The site on this bacterial ATP-cone domain-containing protein posed a problem of mixed chemistry. Its helices displayed leucines, isoleucines and a tryptophan among acidic and basic side chains, so a binder had to cover greasy surface while accommodating the charges beside it. The starting design was a helical minibinder of 94 residues. Nothing was assayed: all structures and effects on binding were a model's predictions.

Target sequence: MDQGVQVKKRDDGTLQPFDRNKVYNSLTAAGVMSNEAECLTVLMEHWVTRNAQSQVVKSSDIRGILIELLKILNPQVATVFESYKKP

Starting binder: QVFSKKDSALKIIAKIIWRLIKAAVANNKKIDLDDAKKLAKEAKKETKPYIDKAEPKSKSEKKLLKLLKFVLDNPDVLLDEMKAEQKGFPFESQ

All mutations were in the binder, and residues below are the binder's unless assigned to the target.

## Variant 1

Lys11 to Phe, Leu64 to Phe and Phe70 to Glu lowered predicted affinity relative to the starting design. Originally, Lys11 lay against target Ile72, Leu64 against target Glu68 and Leu69, and Phe70 against target His46 and Arg50. The variant could not be placed reliably on the target, so the responsible mutation was unclear, and none was kept.

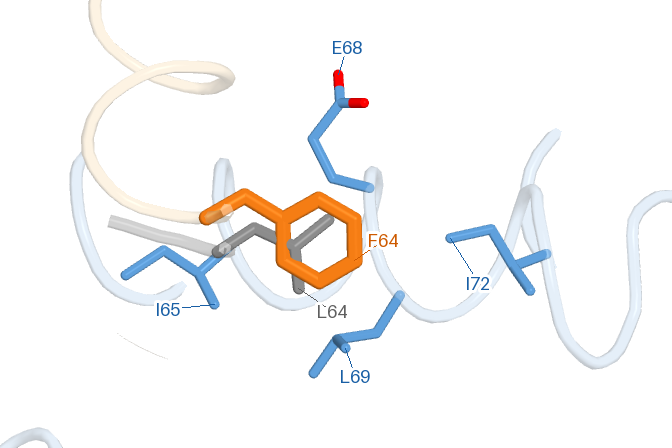
Leu64 to Phe beside target Ile65, Glu68, Leu69 and Ile72, with the old side chain gray, the new one orange and target residues blue. Only one of the repeated predictions is pictured each time, with dashes for its possible hydrogen bonds; only those that persist from model to model count as bonds in the text.

## Variant 2

The variant with Val25 to Asn and Leu64 to Phe was expected to bind about as well as the starting design, which stayed in place. Asn25 gave up the valine's contact with target Cys39, while Phe64 kept target Leu69 and traded target Glu68 for Ile72. The binder shifted, losing helix 1 contacts and gaining others through helix 4. Position 64 could apparently accommodate a larger hydrophobic group.

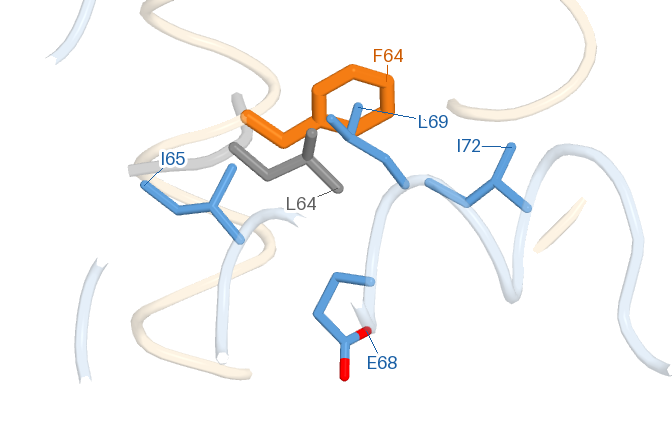
Leu64 to Phe with target Ile65, Glu68, Leu69 and Ile72.

## Variant 3

With Ile21 to Val and Leu64 to Asp, the modelled binder held far less tightly than the starting design. Ile21 had only grazed target Cys39, Leu40 and Leu43. No dependable arrangement emerged, but aspartate at 64 would plausibly repel target Glu68 and cover target Leu69 poorly.

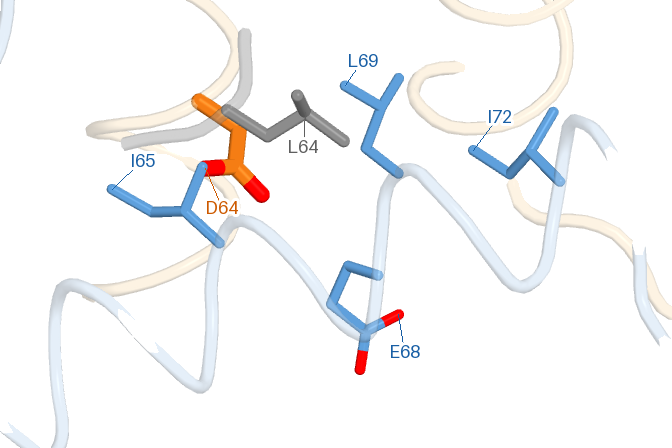
Leu64 to Asp, laid onto the earlier design's pose, with target Ile65, Glu68, Leu69 and Ile72.

## Variant 4

Glu61 to Gln and Glu92 to Val brought a large improvement in predicted affinity, and both were carried forward. In helix 3, Glu61 had pressed its negative charge close to target Glu68. Glutamine, similar in size but neutral and able to donate a hydrogen bond, kept the packing and bonded to that carboxylate.

The binder shifted, bringing Glu81 onto target Cys39 and taking Phe70 off target His46. Loop position 92 had no lasting contact in either form, so relief of the repulsion was the likelier cause, though it was not tested alone.

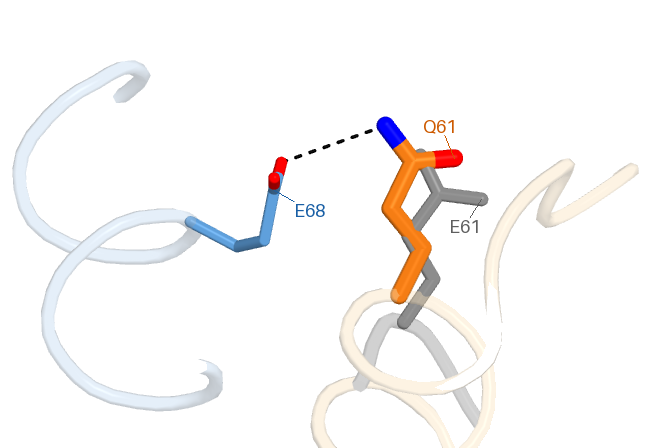
Glu61 to Gln beside target Glu68.

## Variant 5

The Leu64 to Asp and Ala84 to Leu variant was predicted to bind far less avidly than the best design so far. Ala84, in helix 4, had rested against target Glu38, and the new complex was too uncertain to interpret. A second large decline involving Asp64 strengthened the suspicion against an acid beside target Glu68 and Leu69.

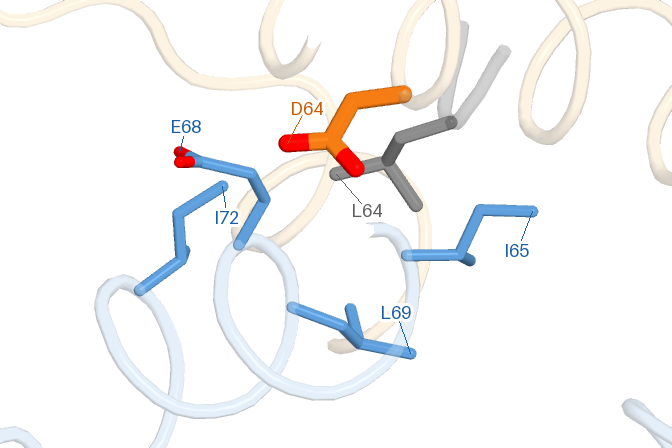
Leu64 to Asp, superimposed on the earlier design's pose, with target Ile65, Glu68, Leu69 and Ile72.

## Variant 6

With Ala14 to Val and Trp18 to Phe, both in helix 1, binding appeared weaker in the model. Val14 reached beyond target Ile72 to Leu69 and Leu73, and Phe18 retained the tryptophan's partners, target Glu36, Cys39, Leu40 and Leu73. However, the binder moved, Asp80 lost its hydrogen bond to target His46, and Glu81 left target Cys39. Local gains on helix 1 may have come at the expense of helix 4.

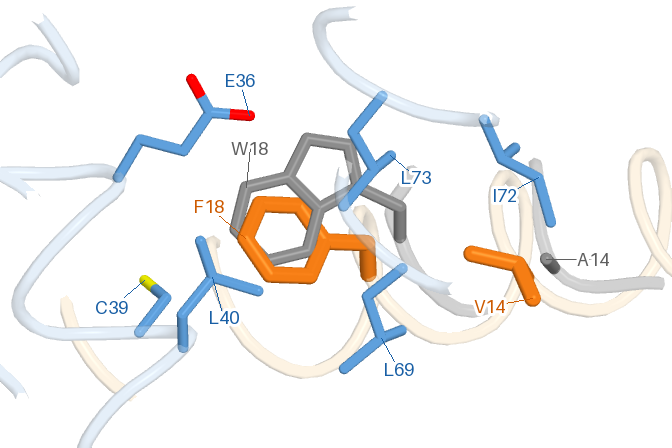
Trp18 to Phe and Ala14 to Val with target Glu36, Cys39, Leu40, Leu69, Ile72 and Leu73.

## Variant 7

Glu55 to Lys and Glu85 to Asn improved computed affinity, giving a new best design so far. Neither loop position 55 nor helix 4 position 85 touched the target consistently, before or after, so contacts did not explain the gain. Making the binder less negative may have eased its approach to the site's acidic residues.

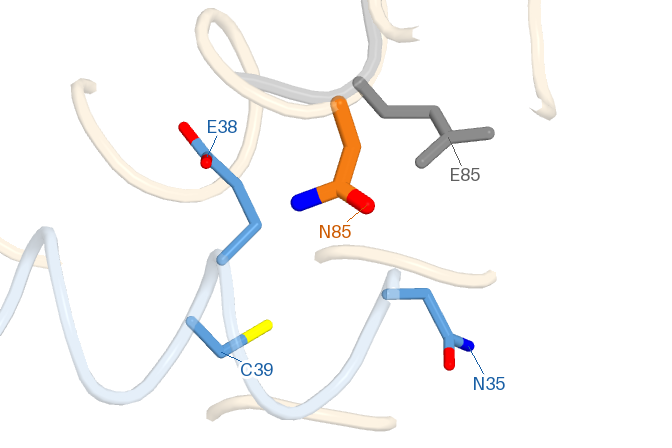
Glu85 to Asn with target Asn35, Glu38 and Cys39.

## Variant 8

The Trp18 to Phe and Ser60 to Ala variant was expected to bind much less avidly than the best design so far. Phe18 kept the same neighbours, and Ala60 sat against target Gly64 as the serine had. Despite some new packing elsewhere, helix 4 lost contacts with target Glu38 and Cys39 and the hydrogen bond from Asp80 to target His46. Those distant losses may have mattered, but could not be traced to either mutation.

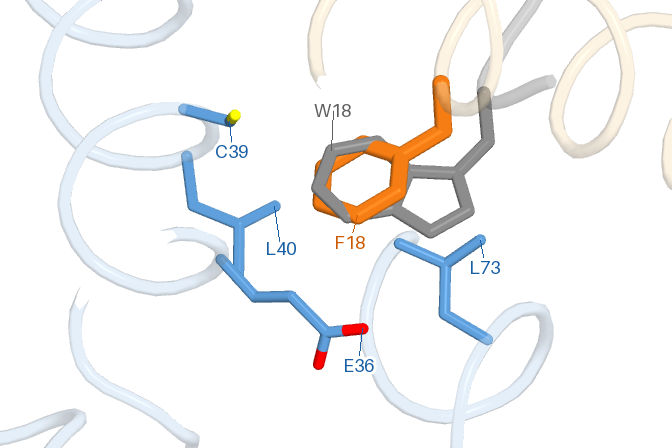
Trp18 to Phe with target Glu36, Cys39, Leu40 and Leu73.

## Variant 9

With Trp18 to Glu, Asp76 to Asn and Asp80 to Ser, the binder was predicted to hold about as tightly as before, and the mutations were not kept. Glu18 merely brushed target Leu73, Asn76 lost a faint contact with target His46, and Ser80 preserved the hydrogen bond to that histidine. As the binder shifted, Glu81 bonded to the backbone of target Leu43 and Ala84 met target Cys39, perhaps compensating for the missing ring.

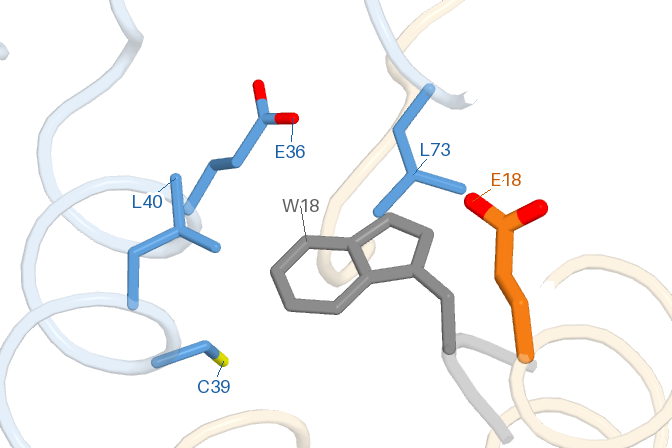
Trp18 to Glu with target Glu36, Cys39, Leu40 and Leu73.

## Variant 10

Leu67 to Phe and Phe89 to Met produced a decline in predicted affinity. In helix 3, Leu67 had fitted against target Leu43 and Trp47, and the ring additionally reached target Leu40, Met44 and Ile65. Loop residue Phe89 had covered target Tyr24, Ser34, Asn35 and Glu38, all of which methionine let go. Either that loss or crowding at 67 could have outweighed the added packing.

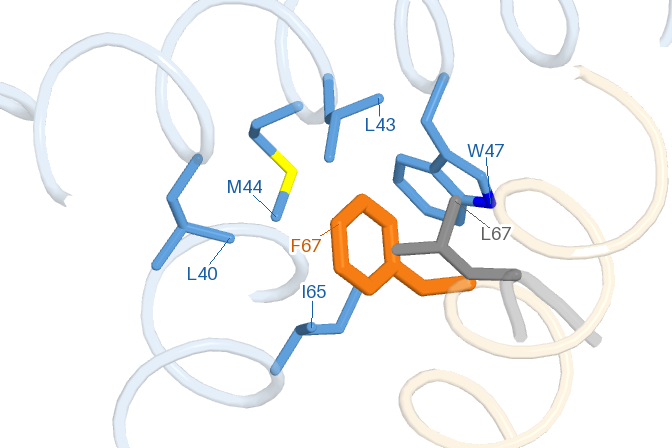
Leu67 to Phe with target Leu40, Leu43, Met44, Trp47 and Ile65.

## Variant 11

The variant combining Lys63 to Glu, Leu64 to Lys and Leu67 to Ala was computed to bind far less avidly. Lys63 had lain along target Ile65 and formed a salt bridge with target Asp61. The model found no trustworthy placement, but each mutation had a plausible cost: Glu63 would face a like charge, Lys64 would put a charge against target Leu69, and Ala67 would leave target Leu43 and Trp47 less covered.

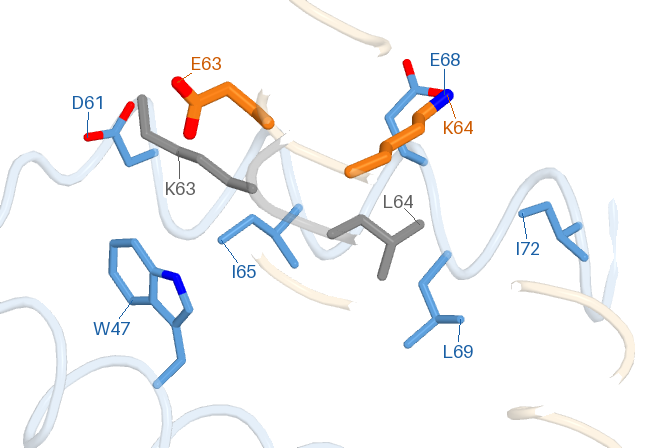
Leu64 to Lys and Lys63 to Glu, laid onto the earlier design's pose, with target Trp47, Asp61, Ile65, Glu68, Leu69 and Ile72.

## Variant 12

With Lys66 to Arg, Leu67 to Tyr and Phe91 to Leu, modelled binding was far weaker. Arg66 gained a hydrogen bond to target Asn51, Tyr67 stayed against target Leu43 and Trp47, and position 91 remained without a regular partner. The binder shifted, separating Glu81 from target Val42 and Ala84 from target Glu38. A bulky ring at 67 may have unseated helix 4.

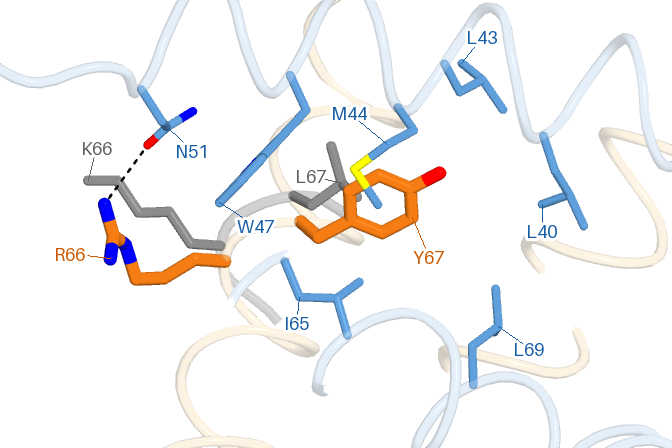
Leu67 to Tyr and Lys66 to Arg with target Leu40, Leu43, Met44, Trp47, Asn51, Ile65 and Leu69.

## Variant 13

Lys11 to Ala, Phe70 to Tyr and Glu81 to Leu raised predicted affinity, and all three entered the best design so far. Ala11 still met target Ile72, and Tyr70 still met target Arg50. Leu81 kept the glutamate's contacts with target Cys39 and Val42 and added target Leu43, replacing a charge with hydrocarbon on a nonpolar patch.

That match was a reasonable explanation, though no variant isolated it. Trp18 also exchanged target Glu36 and Leu40 for Leu43 and Leu69, and Ala84 gained target Cys39.

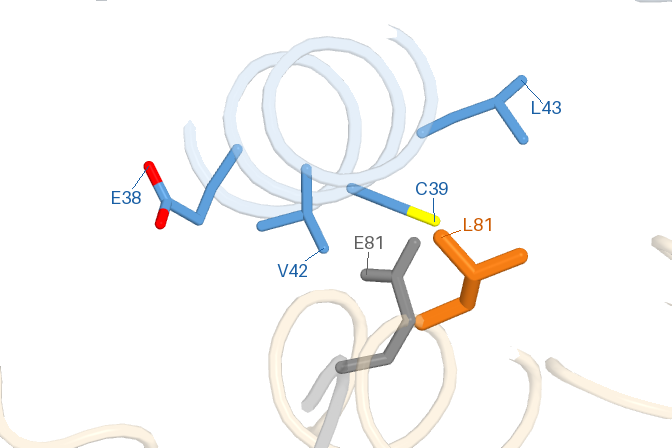
Glu81 to Leu with target Glu38, Cys39, Val42 and Leu43.

## Variant 14

The Leu10 to Asn and Lys63 to Arg variant was expected to bind far less avidly than the best design so far. Asn10 lost a glancing contact with target Ile72. Arg63 kept the packing against target Asp61 and Ile65 and made a salt bridge to the aspartate, which lysine by then lacked. The binder also moved, drawing Ala11 off target Ile72 and Trp18 off target Cys39 and Leu43, which possibly cost more than the new contacts returned.

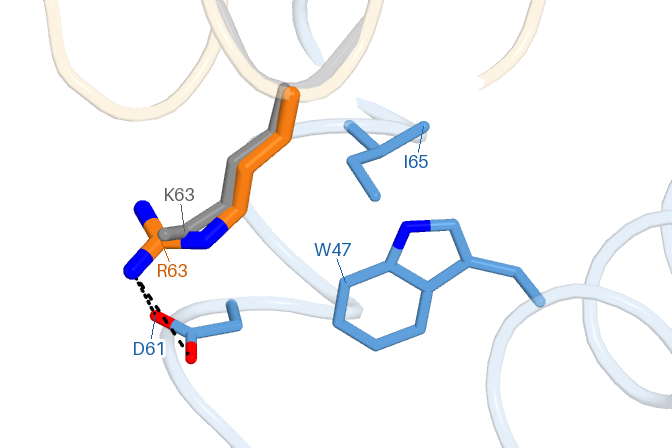
Lys63 to Arg with target Trp47, Asp61 and Ile65.

## Variant 15

With Lys15 to Met and Lys59 to Arg, the binder appeared to hold about as tightly in the model, and neither mutation was adopted. Met15 only skimmed target Ile72 and Leu73, whereas lysine had rested on the isoleucine. Arg59 gained a salt bridge to target Asp61 but approached target Lys58, so attraction and repulsion may have cancelled.

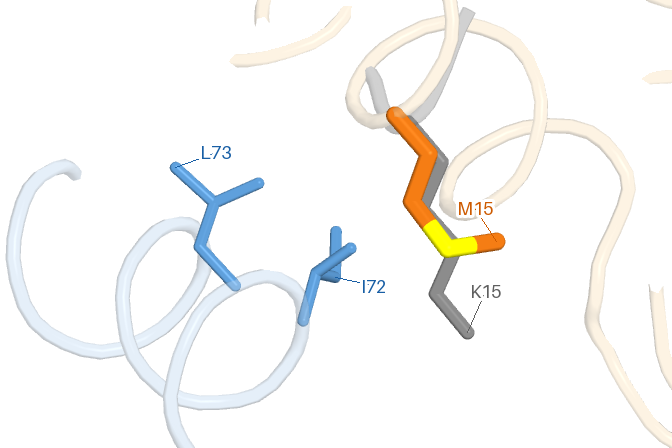
Lys15 to Met with target Ile72 and Leu73.

## Variant 16

Ala11 to Thr, Leu67 to Phe and Ala84 to Thr caused a large decline in computed affinity. Thr11 kept target Ile72, and Phe67 added target Ile65 to the leucine's contacts. Ala84 had nestled against target Glu38, Cys39 and Val42, but in the shifted complex threonine scarcely reached that patch. Its branched side chain may have fitted poorly, and a ring at 67 again accompanied a loss.

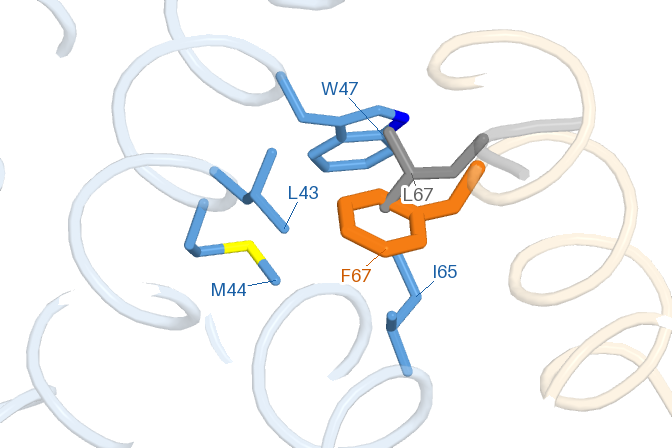
Leu67 to Phe with target Leu43, Met44, Trp47 and Ile65.

## Variant 17

The Ala14 to Met and Leu64 to Ile variant was predicted to bind about as well as the best design so far and was set aside. Met14 extended from target Ile72 to Leu69 and Leu73, while Ile64 added target Ile65 to Glu68 and Leu69. These hydrophobic replacements seemed tolerated, although their wider reach brought no evident benefit.

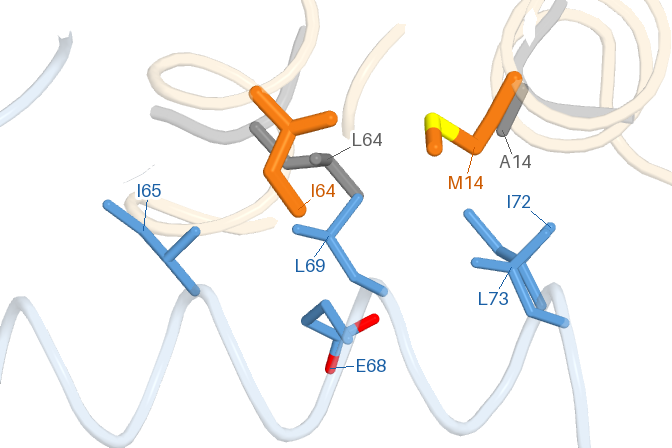
Leu64 to Ile and Ala14 to Met with target Ile65, Glu68, Leu69, Ile72 and Leu73.

## Variant 18

With Trp18 to Phe and Asn85 to Glu, modelled binding was about as tight as before, and neither mutation was kept. Phe18 held target Cys39, Leu69 and Leu73 and swapped target Leu43 for Leu40. Like the asparagine in the best design so far, Glu85 touched target Cys39 and made a backbone hydrogen bond to target Asn35, an interaction that need not depend on the side chain.

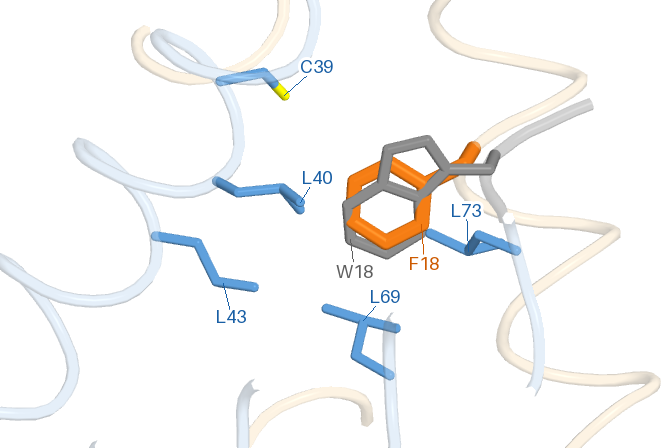
Trp18 to Phe with target Cys39, Leu40, Leu43, Leu69 and Leu73.

## The resulting design

Variant 13 was the best overall and was predicted to bind far better than the start, with a confidently modelled interface. It carried Lys11 to Ala, Glu55 to Lys, Glu61 to Gln, Phe70 to Tyr, Glu81 to Leu, Glu85 to Asn and Glu92 to Val.

Final binder: QVFSKKDSALAIIAKIIWRLIKAAVANNKKIDLDDAKKLAKEAKKETKPYIDKAKPKSKSQKKLLKLLKYVLDNPDVLLDLMKANQKGFPFVSQ

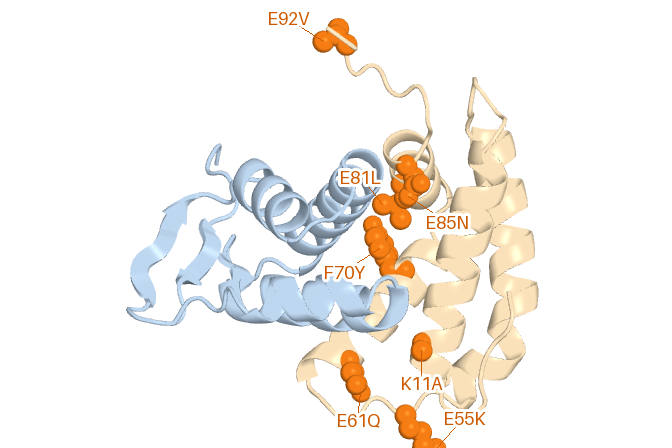
The whole final complex, with the target pale blue, the binder pale orange and side chains that differ from the start as orange spheres.

## What the predictions favored

Because mutations came in groups, preferences at single positions remained inferences. On helix 3, the predictions favored a neutral hydrogen-bond donor at 61 facing target Glu68, a hydrophobic residue at 64 over target Leu69, and leucine at 67 against target Leu43 and Trp47. These were flanked by Ser60 at target Gly64, Lys63 at target Asp61 and Ile65, and an aromatic ring at 70 against target Arg50.

On helix 4, they favored leucine at 81 on target Cys39, Val42 and Leu43, a small alanine at 84, and a hydrogen-bonding side chain at 80 for target His46. Helix 1 covered target Ile72 and Leu73 through positions 11, 14, 15 and 18 and was more permissive, although replacing Trp18 was tolerated only in some combinations.

The changes to avoid were an acid next to target Glu68, a charge at 64, an aromatic ring at 67, a larger residue at 84, and extra contacts gained at the price of dislodging helix 4.